User: The target is a bacterial DUF427 domain-containing protein.

Target sequence: MVSAIWNDATIATSNETVVVEGNHYFPPSAVDFGLLEMSPHTSVCPIKGTARYFHVRVGDALNANAAWTYPDPTPEAEGIRDHVAFWKGVDVA

Starting nanobody sequence: EVQLVESGGGLVQPGGSLTLSCAASGFSLNRAGMAWYRQAPGKKRELVAAILITWRPEYMDSVKGRFTISRDNAKNSVYLQMNSLRAEDTAVYYCARLRGNTLTPDSWGQGTLVTVSS

Computed backbone of the complex, before any changes:
């Protein structure tokens, strides 16, 4: 059981995370999207594809671009399609 | 308080194009997946296109390659570009807000009529 927690709010909890390069990728069914806002930020990983980002929002507190997902991954990264990963002080354990 | 207002419908000839717009209010578009549904006379309402909260697009098979869903978060608006229109695309088109990461609508607009006819 792995959880992603920020500012005392549980954003995701799952027994079925996929670990890639040390990051837990949570299946979308395990994520509370009510704590996420779609961000215009993107990045490109040559191996995984284009990442789309979310802000994490808990009340008035915002952690900008603290989550990401690959909605159209490369074939090599198909196993994490639509999964959400976290960084920037989001506690993943 | 959540409102979805569609516009851009009208009469168009087969092979023509239309762009539908959906103006959202009462919520921020960046917090929801959005979809277009349509309902032809005597038919059930059916999914046409969606952008899920994960940015993943979905299209019904008959519109793939012809229709494109898009969003503009600065204008809090969603669009449906419809190209190569056919008579069978005639319907009332509805904008919908999706619950969570699902294709289940929780809010609807009033609809805009698209008629494809000679």
């Amino acid at each position: 059981m792995v959880s992603a927690i920020w500012n005392d709010a549980t954003i995701a909890t799952s027994n079925e995370t996929v670990v890639v390069e040390g990051n837990h990728y949570f299946p979308p069914s395990a994520v509370d999207f009510g704590l996420l806002e779609m961000s215009p930020h993107t990045s490109v990983c040559p191996i995984k594809g284009t990442a789309r980002y979310f802000h994490v929002r808990v009340g008035d507190a915002l952690n900008a671009n603290a989550a990401w997902t690959y909605p159209d991954p490369t074939p090599e990264a198909e196993g994490i399609r639509d999964h959400v990963a976290f960084w920037k002080g989001v506690d993943v354990a | 308080e959540v409102q979805l207002v569609e516009s851009g419908g009208g009469l168009v000839q087969p092979g023509g194009s239309l762009t539908l717009s959906c103006a959202a209010s009462g919520f921020s578009l960046n917090r929801a997946g959005m979809a277009w549904y349509r309902q032809a006379p005597g038919k059930k309402r059916e999914l046409v296109a969606a952008i899920l909260i994960t940015w993943r697009p979905e299209y019904m098979d008959s519109v793939k390659g012809r229709f494109t869903i898009s969003r503009d978060n600065a204008k809090n608006s969603v669009y449906l570009q419809m190209n190569s229109l056919r008579a069978e695309d005639t319907a009332v088109y509805y904008c919908a807000r999706l619950r969570g990461n699902t294709l289940t609508p929780d809010s609807w607009g009033q609809g805009t009529l698209v008629t494809v006819s000679s």

Model: All structures and binding changes here are computed predictions, not laboratory measurements.

User: Binder Ile53, in CDR2, rests against target Phe33 and Met38. State whether Ile53Phe is favourable or unfavourable for binding.

Model: Strongly unfavourable, by prediction. The candidate has no reliable placement on the target, perhaps because a rigid ring is too bulky here.

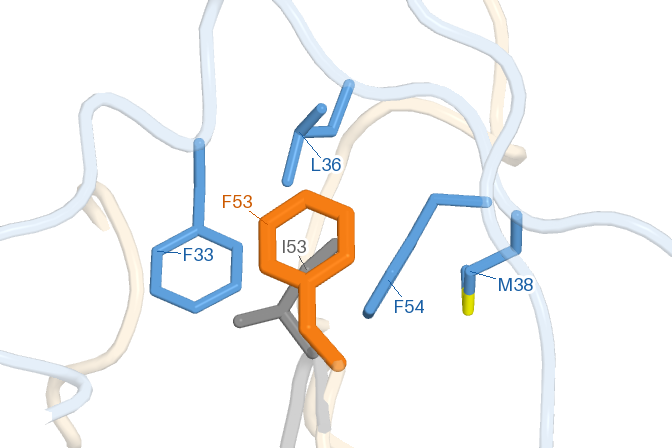
Ile53Phe, with the old side chain gray, the new one orange, and target Phe33, Leu36, Met38 and Phe54 blue. Here and below, any dashes link polar atoms that lie close in one sampled model; the text counts only contacts that most of the models share.

User: Binder Asn30, in CDR1, touches target Met38, and their backbones share a hydrogen bond. Is binding worse or better with Asn30Ser + Ile53Leu?

Model: Predicted to be worse. Ser30 keeps only the backbone bond. Leu53 still meets target Phe33 and Met38, and binder Trp55 gains target Phe54. Leucine's branching may fit less well, but the substitutions are not separated here.

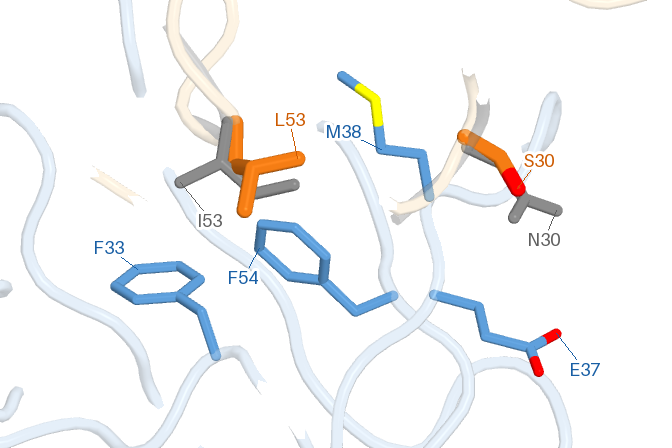
Asn30Ser + Ile53Leu beside target Phe33, Glu37, Met38 and Phe54.

User: Binder Arg31 hydrogen-bonds to the target's Gly34 backbone and forms a salt bridge with its Glu37. Does Asn30Ser + Arg31Asn undermine what the parent sequence already does well?

Model: Yes, it is predicted to undermine it severely, and no dependable bound arrangement emerges. Short, neutral asparagine probably cannot replace arginine's reach, though the serine may contribute.

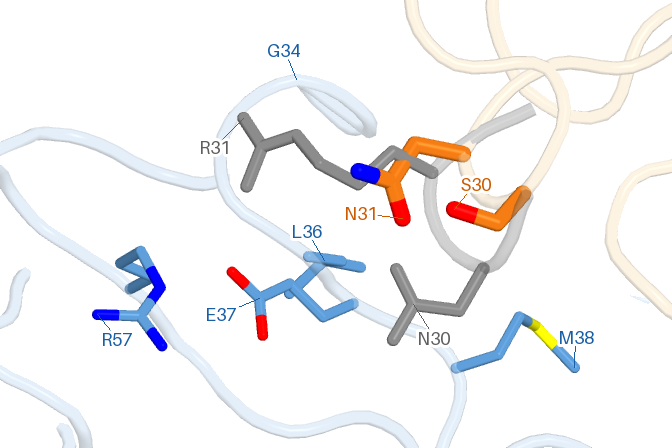
Asn30Ser + Arg31Asn near target Gly34, Glu37, Met38 and Arg57.

User: Back at the contact with target Phe33 and Met38, would Ile53Met tighten or loosen the grip?

Model: Tighten it, the prediction says, so this becomes the parent sequence. Met53 keeps both partners, while binder Trp55 gains target Phe54 and Thr69. A flexible, unbranched side chain may mould to this hydrophobic patch and let the tryptophan settle.

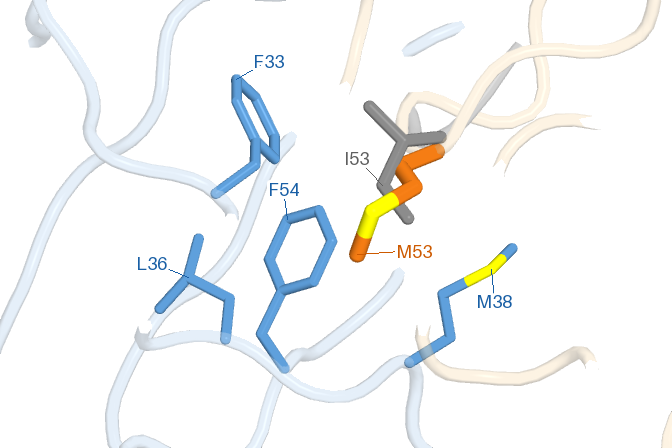
Ile53Met among target Phe33, Leu36, Met38 and Phe54.

User: Binder Leu52 only grazes target Met38, which Met53 also contacts. Tell me if Leu52Gly + Met53Leu compromises binding.

Model: Yes, predicted binding is badly compromised, with no trustworthy pose to inspect. Glycine may slacken CDR2, and leucine may lose methionine's fit.

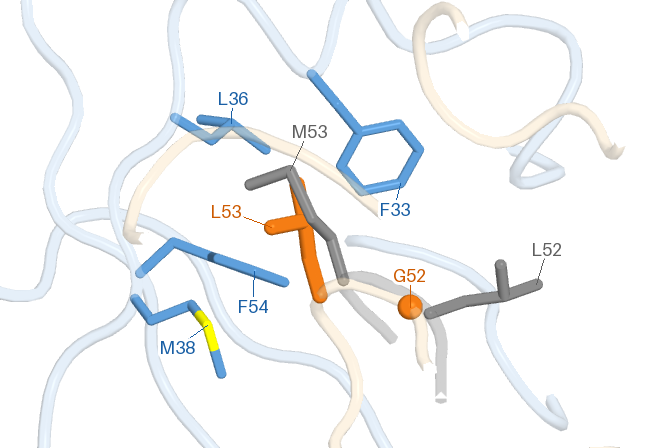
Leu52Gly + Met53Leu with target Phe33, Leu36, Met38 and Phe54.

User: Binder Asn30 lies against target Met38, while binder Pro57 has no lasting target contact. Is Asn30Ser + Pro57Lys favourable or unfavourable?

Model: Favourable in the prediction, and both join the parent sequence. Ser30 keeps the backbone bond and packing with target Met38, Lys57 finds no regular partner, and binder Met53 loses its contact with Met38. These contacts do not explain the gain, and neither substitution can be credited alone.

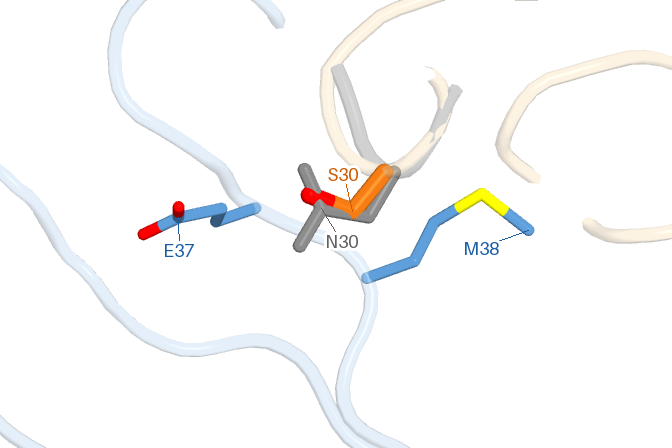
Asn30Ser beside target Glu37 and Met38.

User: Binder Ser30 and Arg31 bond to the target backbone at Met38 and Gly34, respectively. Is binding worse or better with Ser30Asp + Arg31Tyr?

Model: Much worse, as modelled. Both bonds vanish, leaving Asp30 brushing target Met38 and Tyr31 against target Glu37. The binder shifts: its Thr54 leaves target Phe33 for Arg52 and Pro71, and its Trp55 loses target Met38 and Arg52. Adding a negative charge and removing a positive one near acidic Glu37 plausibly unseats CDR1.

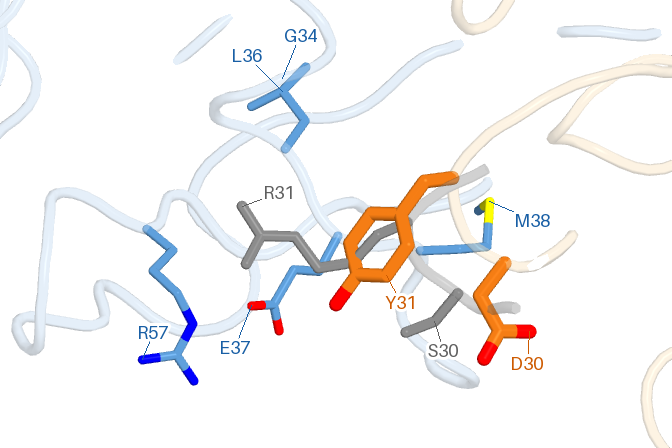
Ser30Asp + Arg31Tyr near target Gly34, Glu37, Met38 and Arg57.

User: Binder Asn101, in CDR3, leans on target Phe33. Does Asn101Phe undermine what the parent sequence does well?

Model: No, it is predicted to keep pace, and the parent sequence stays. Phe101 touches target Pro28 and Phe33, binder Met53 regains target Met38, and binder Thr54 hydrogen-bonds to target Asp82. There seems to be room for a ring, but the added contacts bring no clear benefit.

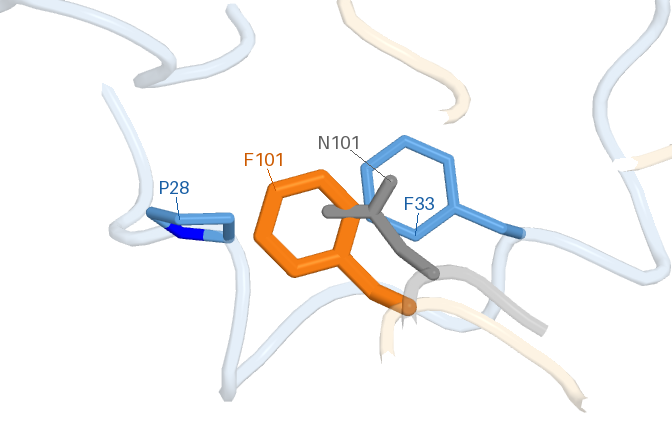
Asn101Phe beside target Pro28 and Phe33.

User: Binder Thr54, in CDR2, also touches target Phe33. Would Thr54Val tighten or loosen the grip?

Model: Loosen it greatly, by prediction. Val54 contacts target Phe33 and Asp82. Valine is about threonine's size but has a methyl in place of the hydroxyl, so the likely cost is a nonpolar group against a carboxylate that prefers water or a hydrogen-bond donor.

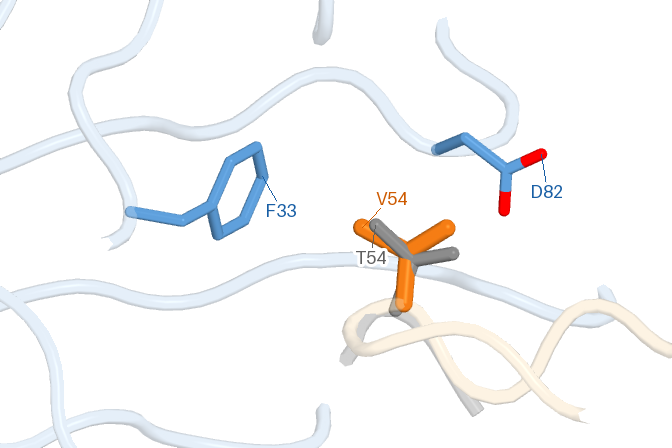
Thr54Val with target Phe33 and Asp82.

User: Binder Met53 now meets target Phe33 and Leu36, while binder Trp55 spans target Met38, Arg52, Phe54, Thr69 and Pro71. Tell me if Met53Trp + Trp55Glu compromises binding.

Model: Yes, computed binding is severely compromised, and the binder's placement is uncertain. Tryptophan may crowd position 53, as phenylalanine seems to, while glutamate would remove a broad aromatic surface at 55.

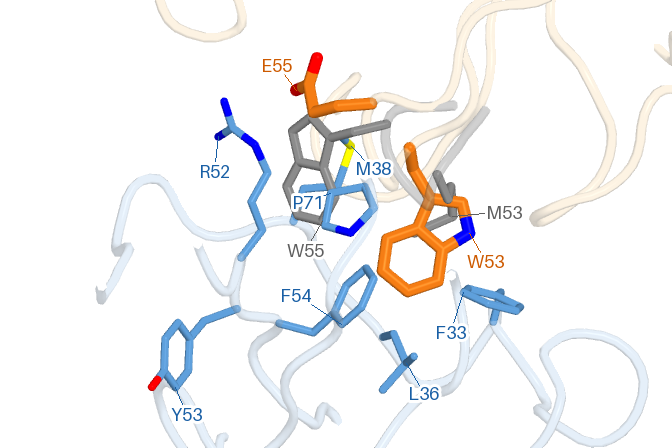
Met53Trp + Trp55Glu laid onto the parent sequence's pose, with target Phe33, Met38, Arg52, Phe54 and Pro71.

User: Binder Leu52 skims target Met38, and binder Met53 sits against target Phe33 and Leu36. State whether Leu52Phe + Met53Asp is favourable or unfavourable.

Model: Predicted to be highly unfavourable, with no convincing complex. Burying aspartate's charge in a hydrophobic patch is a likely penalty, although the larger residue at 52 could also disturb the loop.

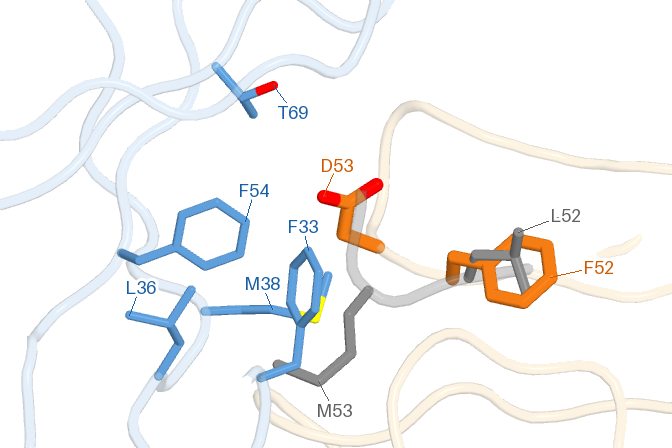
Leu52Phe + Met53Asp laid onto the parent sequence's pose, with target Phe33, Leu36, Met38, Phe54 and Thr69.

User: Binder Arg31 reaches target Gly34 and Glu37, close to the target's positive Arg57, and binder Thr54 touches target Phe33. Is binding worse or better with Arg31Lys + Thr54Ala?

Model: Far worse, in the prediction. Lys31 forms a salt bridge with target Glu37 and stays near Arg57, but loses the Gly34 bond. Ala54 still touches target Phe33. The missing backbone bond, the missing threonine hydroxyl or both may be responsible.

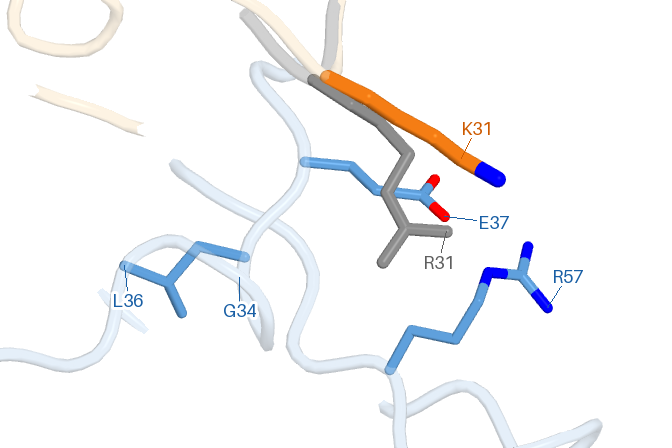
Arg31Lys beside target Gly34, Leu36, Glu37 and Arg57.

User: Binder Thr102, in CDR3, has no persistent target contact, unlike Met53 on target Phe33 and Leu36. Does Met53Leu + Thr102Ser undermine the parent sequence?

Model: Yes, it is expected to undermine it heavily. Leu53 keeps target Phe33 and trades Leu36 for Met38, Ser102 remains unengaged, and binder Thr54 meets target Asp82. Leucine is the likelier cause because it lies in the interface, but this pair cannot establish that.

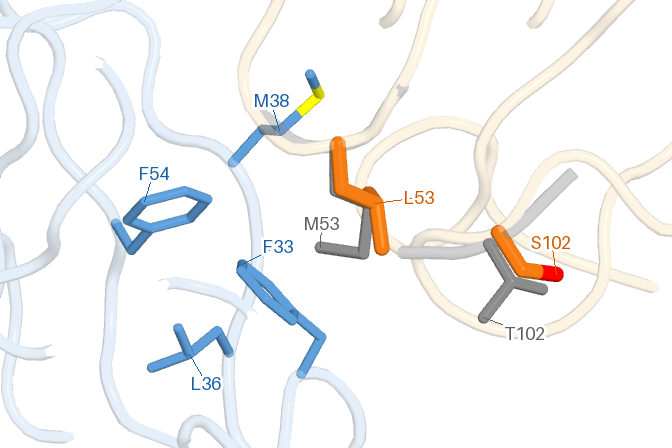
Met53Leu + Thr102Ser with target Phe33, Leu36, Met38 and Phe54.

User: Binder Asn101 contacts target Phe33. Would Asn101Lys tighten or loosen the grip?

Model: Loosen it sharply, as modelled. Lys101 leaves Phe33 and only brushes target Ser29, Val31 and Asp32, although binder Met53 regains target Met38. Since asparagine and phenylalanine both serve here, the ring of Phe33 may prefer an uncharged neighbour.

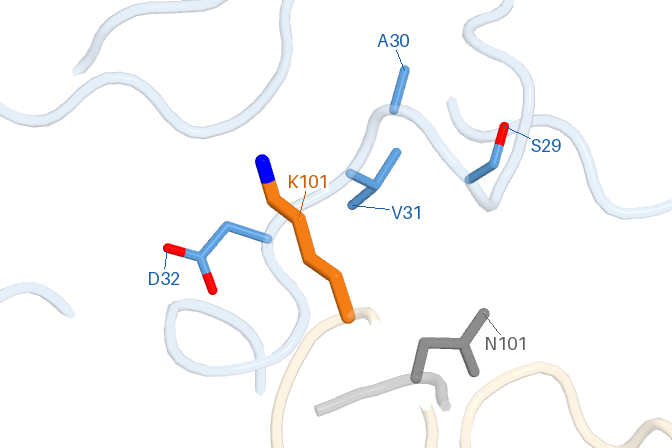
Asn101Lys, with the old binder laid onto the new pose, near target Ser29, Ala30, Val31 and Asp32.

User: Tell me if Met53Leu alone, at the contact with target Phe33 and Leu36, compromises binding.

Model: Yes, predicted binding is greatly compromised. Leu53 holds only target Phe33. Leucine is thus enough to cause a large loss, which suggests that the site needs methionine's length and flexibility as well as its hydrophobicity.

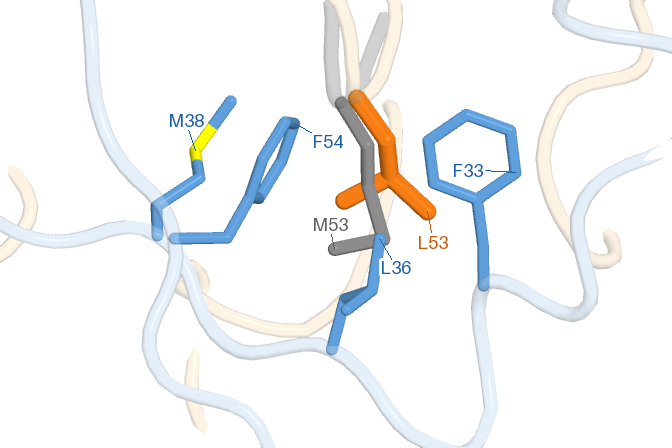
Met53Leu among target Phe33, Leu36, Met38 and Phe54.

User: In CDR1, binder Leu29 scarcely reaches target Met38, and binder Ala32 makes no stable target contact. Is Leu29Ile + Ala32Ser favourable or unfavourable?

Model: Favourable, by prediction, and both enter the parent sequence. Neither new residue engages the target consistently. However, binder Ser30 swaps its packing against target Met38 for a hydrogen bond to Glu37, and binder Met53 adds target Met38 and Phe54. The pair may act indirectly, by adjusting how the loops sit.

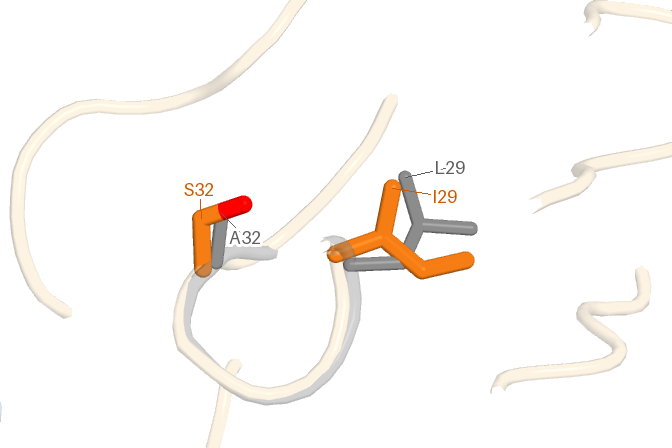
Leu29Ile + Ala32Ser, with no target residue close enough to draw.

User: Binder Ser30 now hydrogen-bonds to target Glu37 and the Met38 backbone. Is binding worse or better with Ser30Tyr?

Model: Predicted to be worse. Tyr30 lies against both residues and keeps the backbone bond, but loses the bond to Glu37. Binder Met53 loses target Phe54, and binder Arg56 replaces Thr54 against target Asp82. The large ring probably sacrifices a polar contact and nudges CDR2.

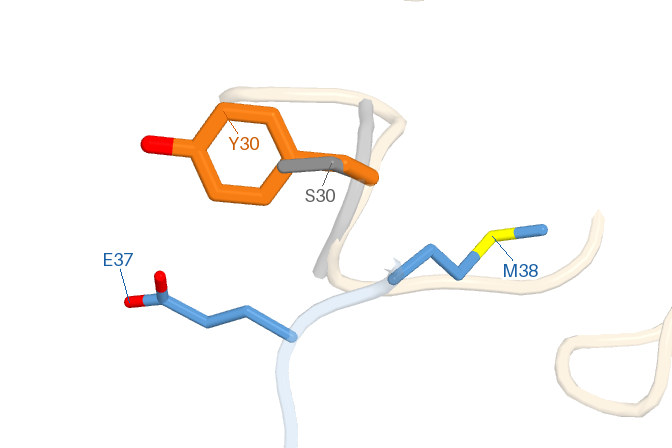
Ser30Tyr beside target Glu37 and Met38.

User: Binder Ser30 has those same bonds, and binder Trp55 covers target Met38, Arg52, Phe54, Thr69 and Pro71. Does Ser30Tyr + Trp55Ser undermine the parent sequence?

Model: Yes, it undermines predicted binding. The pose moves, with Tyr30 disengaged and Ser55 just grazing target Arg52. Binder Met53 loses target Leu36, while binder Arg31 forms a salt bridge with target Glu37 and binder Thr54 finds target Met38 and Arg52. These new contacts may partly offset the missing tryptophan, whose own contribution is not isolated.

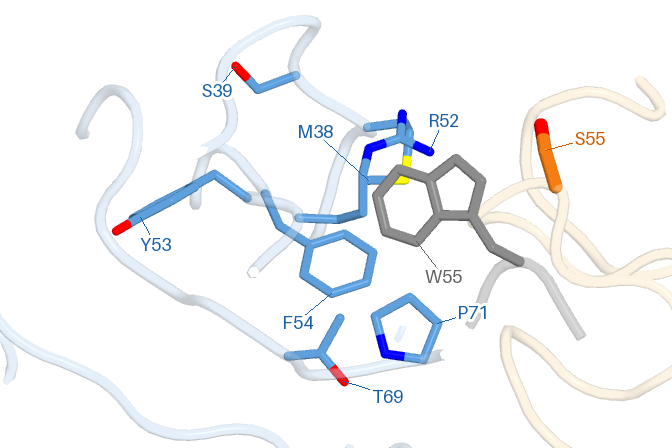
Trp55Ser with target Met38, Arg52, Phe54, Thr69 and Pro71.

User: Which design is best overall?

Model: The one carrying Leu29Ile + Asn30Ser + Ala32Ser + Ile53Met + Pro57Lys. It is predicted to bind far better than the start, and its interface is modelled with confidence.

Final sequence: EVQLVESGGGLVQPGGSLTLSCAASGFSISRSGMAWYRQAPGKKRELVAAILMTWRKEYMDSVKGRFTISRDNAKNSVYLQMNSLRAEDTAVYYCARLRGNTLTPDSWGQGTLVTVSS

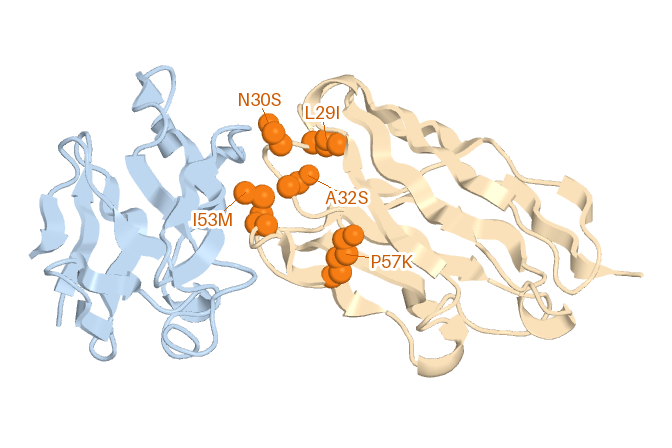
The whole final complex, with the target pale blue, the binder pale orange and side chains that differ from the start as orange spheres.

User: What does this target want from a binder?

Model: In CDR2, the predictions favour flexible Met53 against target Phe33, Leu36, Met38 and Phe54, and hydroxyl-bearing Thr54 between target Phe33 and Asp82. The best design also keeps broad, aromatic Trp55 across the patch around target Arg52 and Phe54.

In CDR1, they favour small, polar Ser30, bonded to target Glu37 and the Met38 backbone, and long Arg31 reaching the target's Gly34 backbone. Binder framework Arg71 rests on target Met38, and binder position 101 suits an uncharged residue touching target Phe33. Ile29 with Ser32, and Ser30 with Lys57, are supported only as pairs in the binder.

The predictions disfavour leucine or phenylalanine at binder position 53, valine at 54, tyrosine at 30 and lysine at 101. Tryptophan or aspartate at 53, and replacing binder Arg31, Leu52 or Trp55, also look risky, though that evidence comes only from combined substitutions.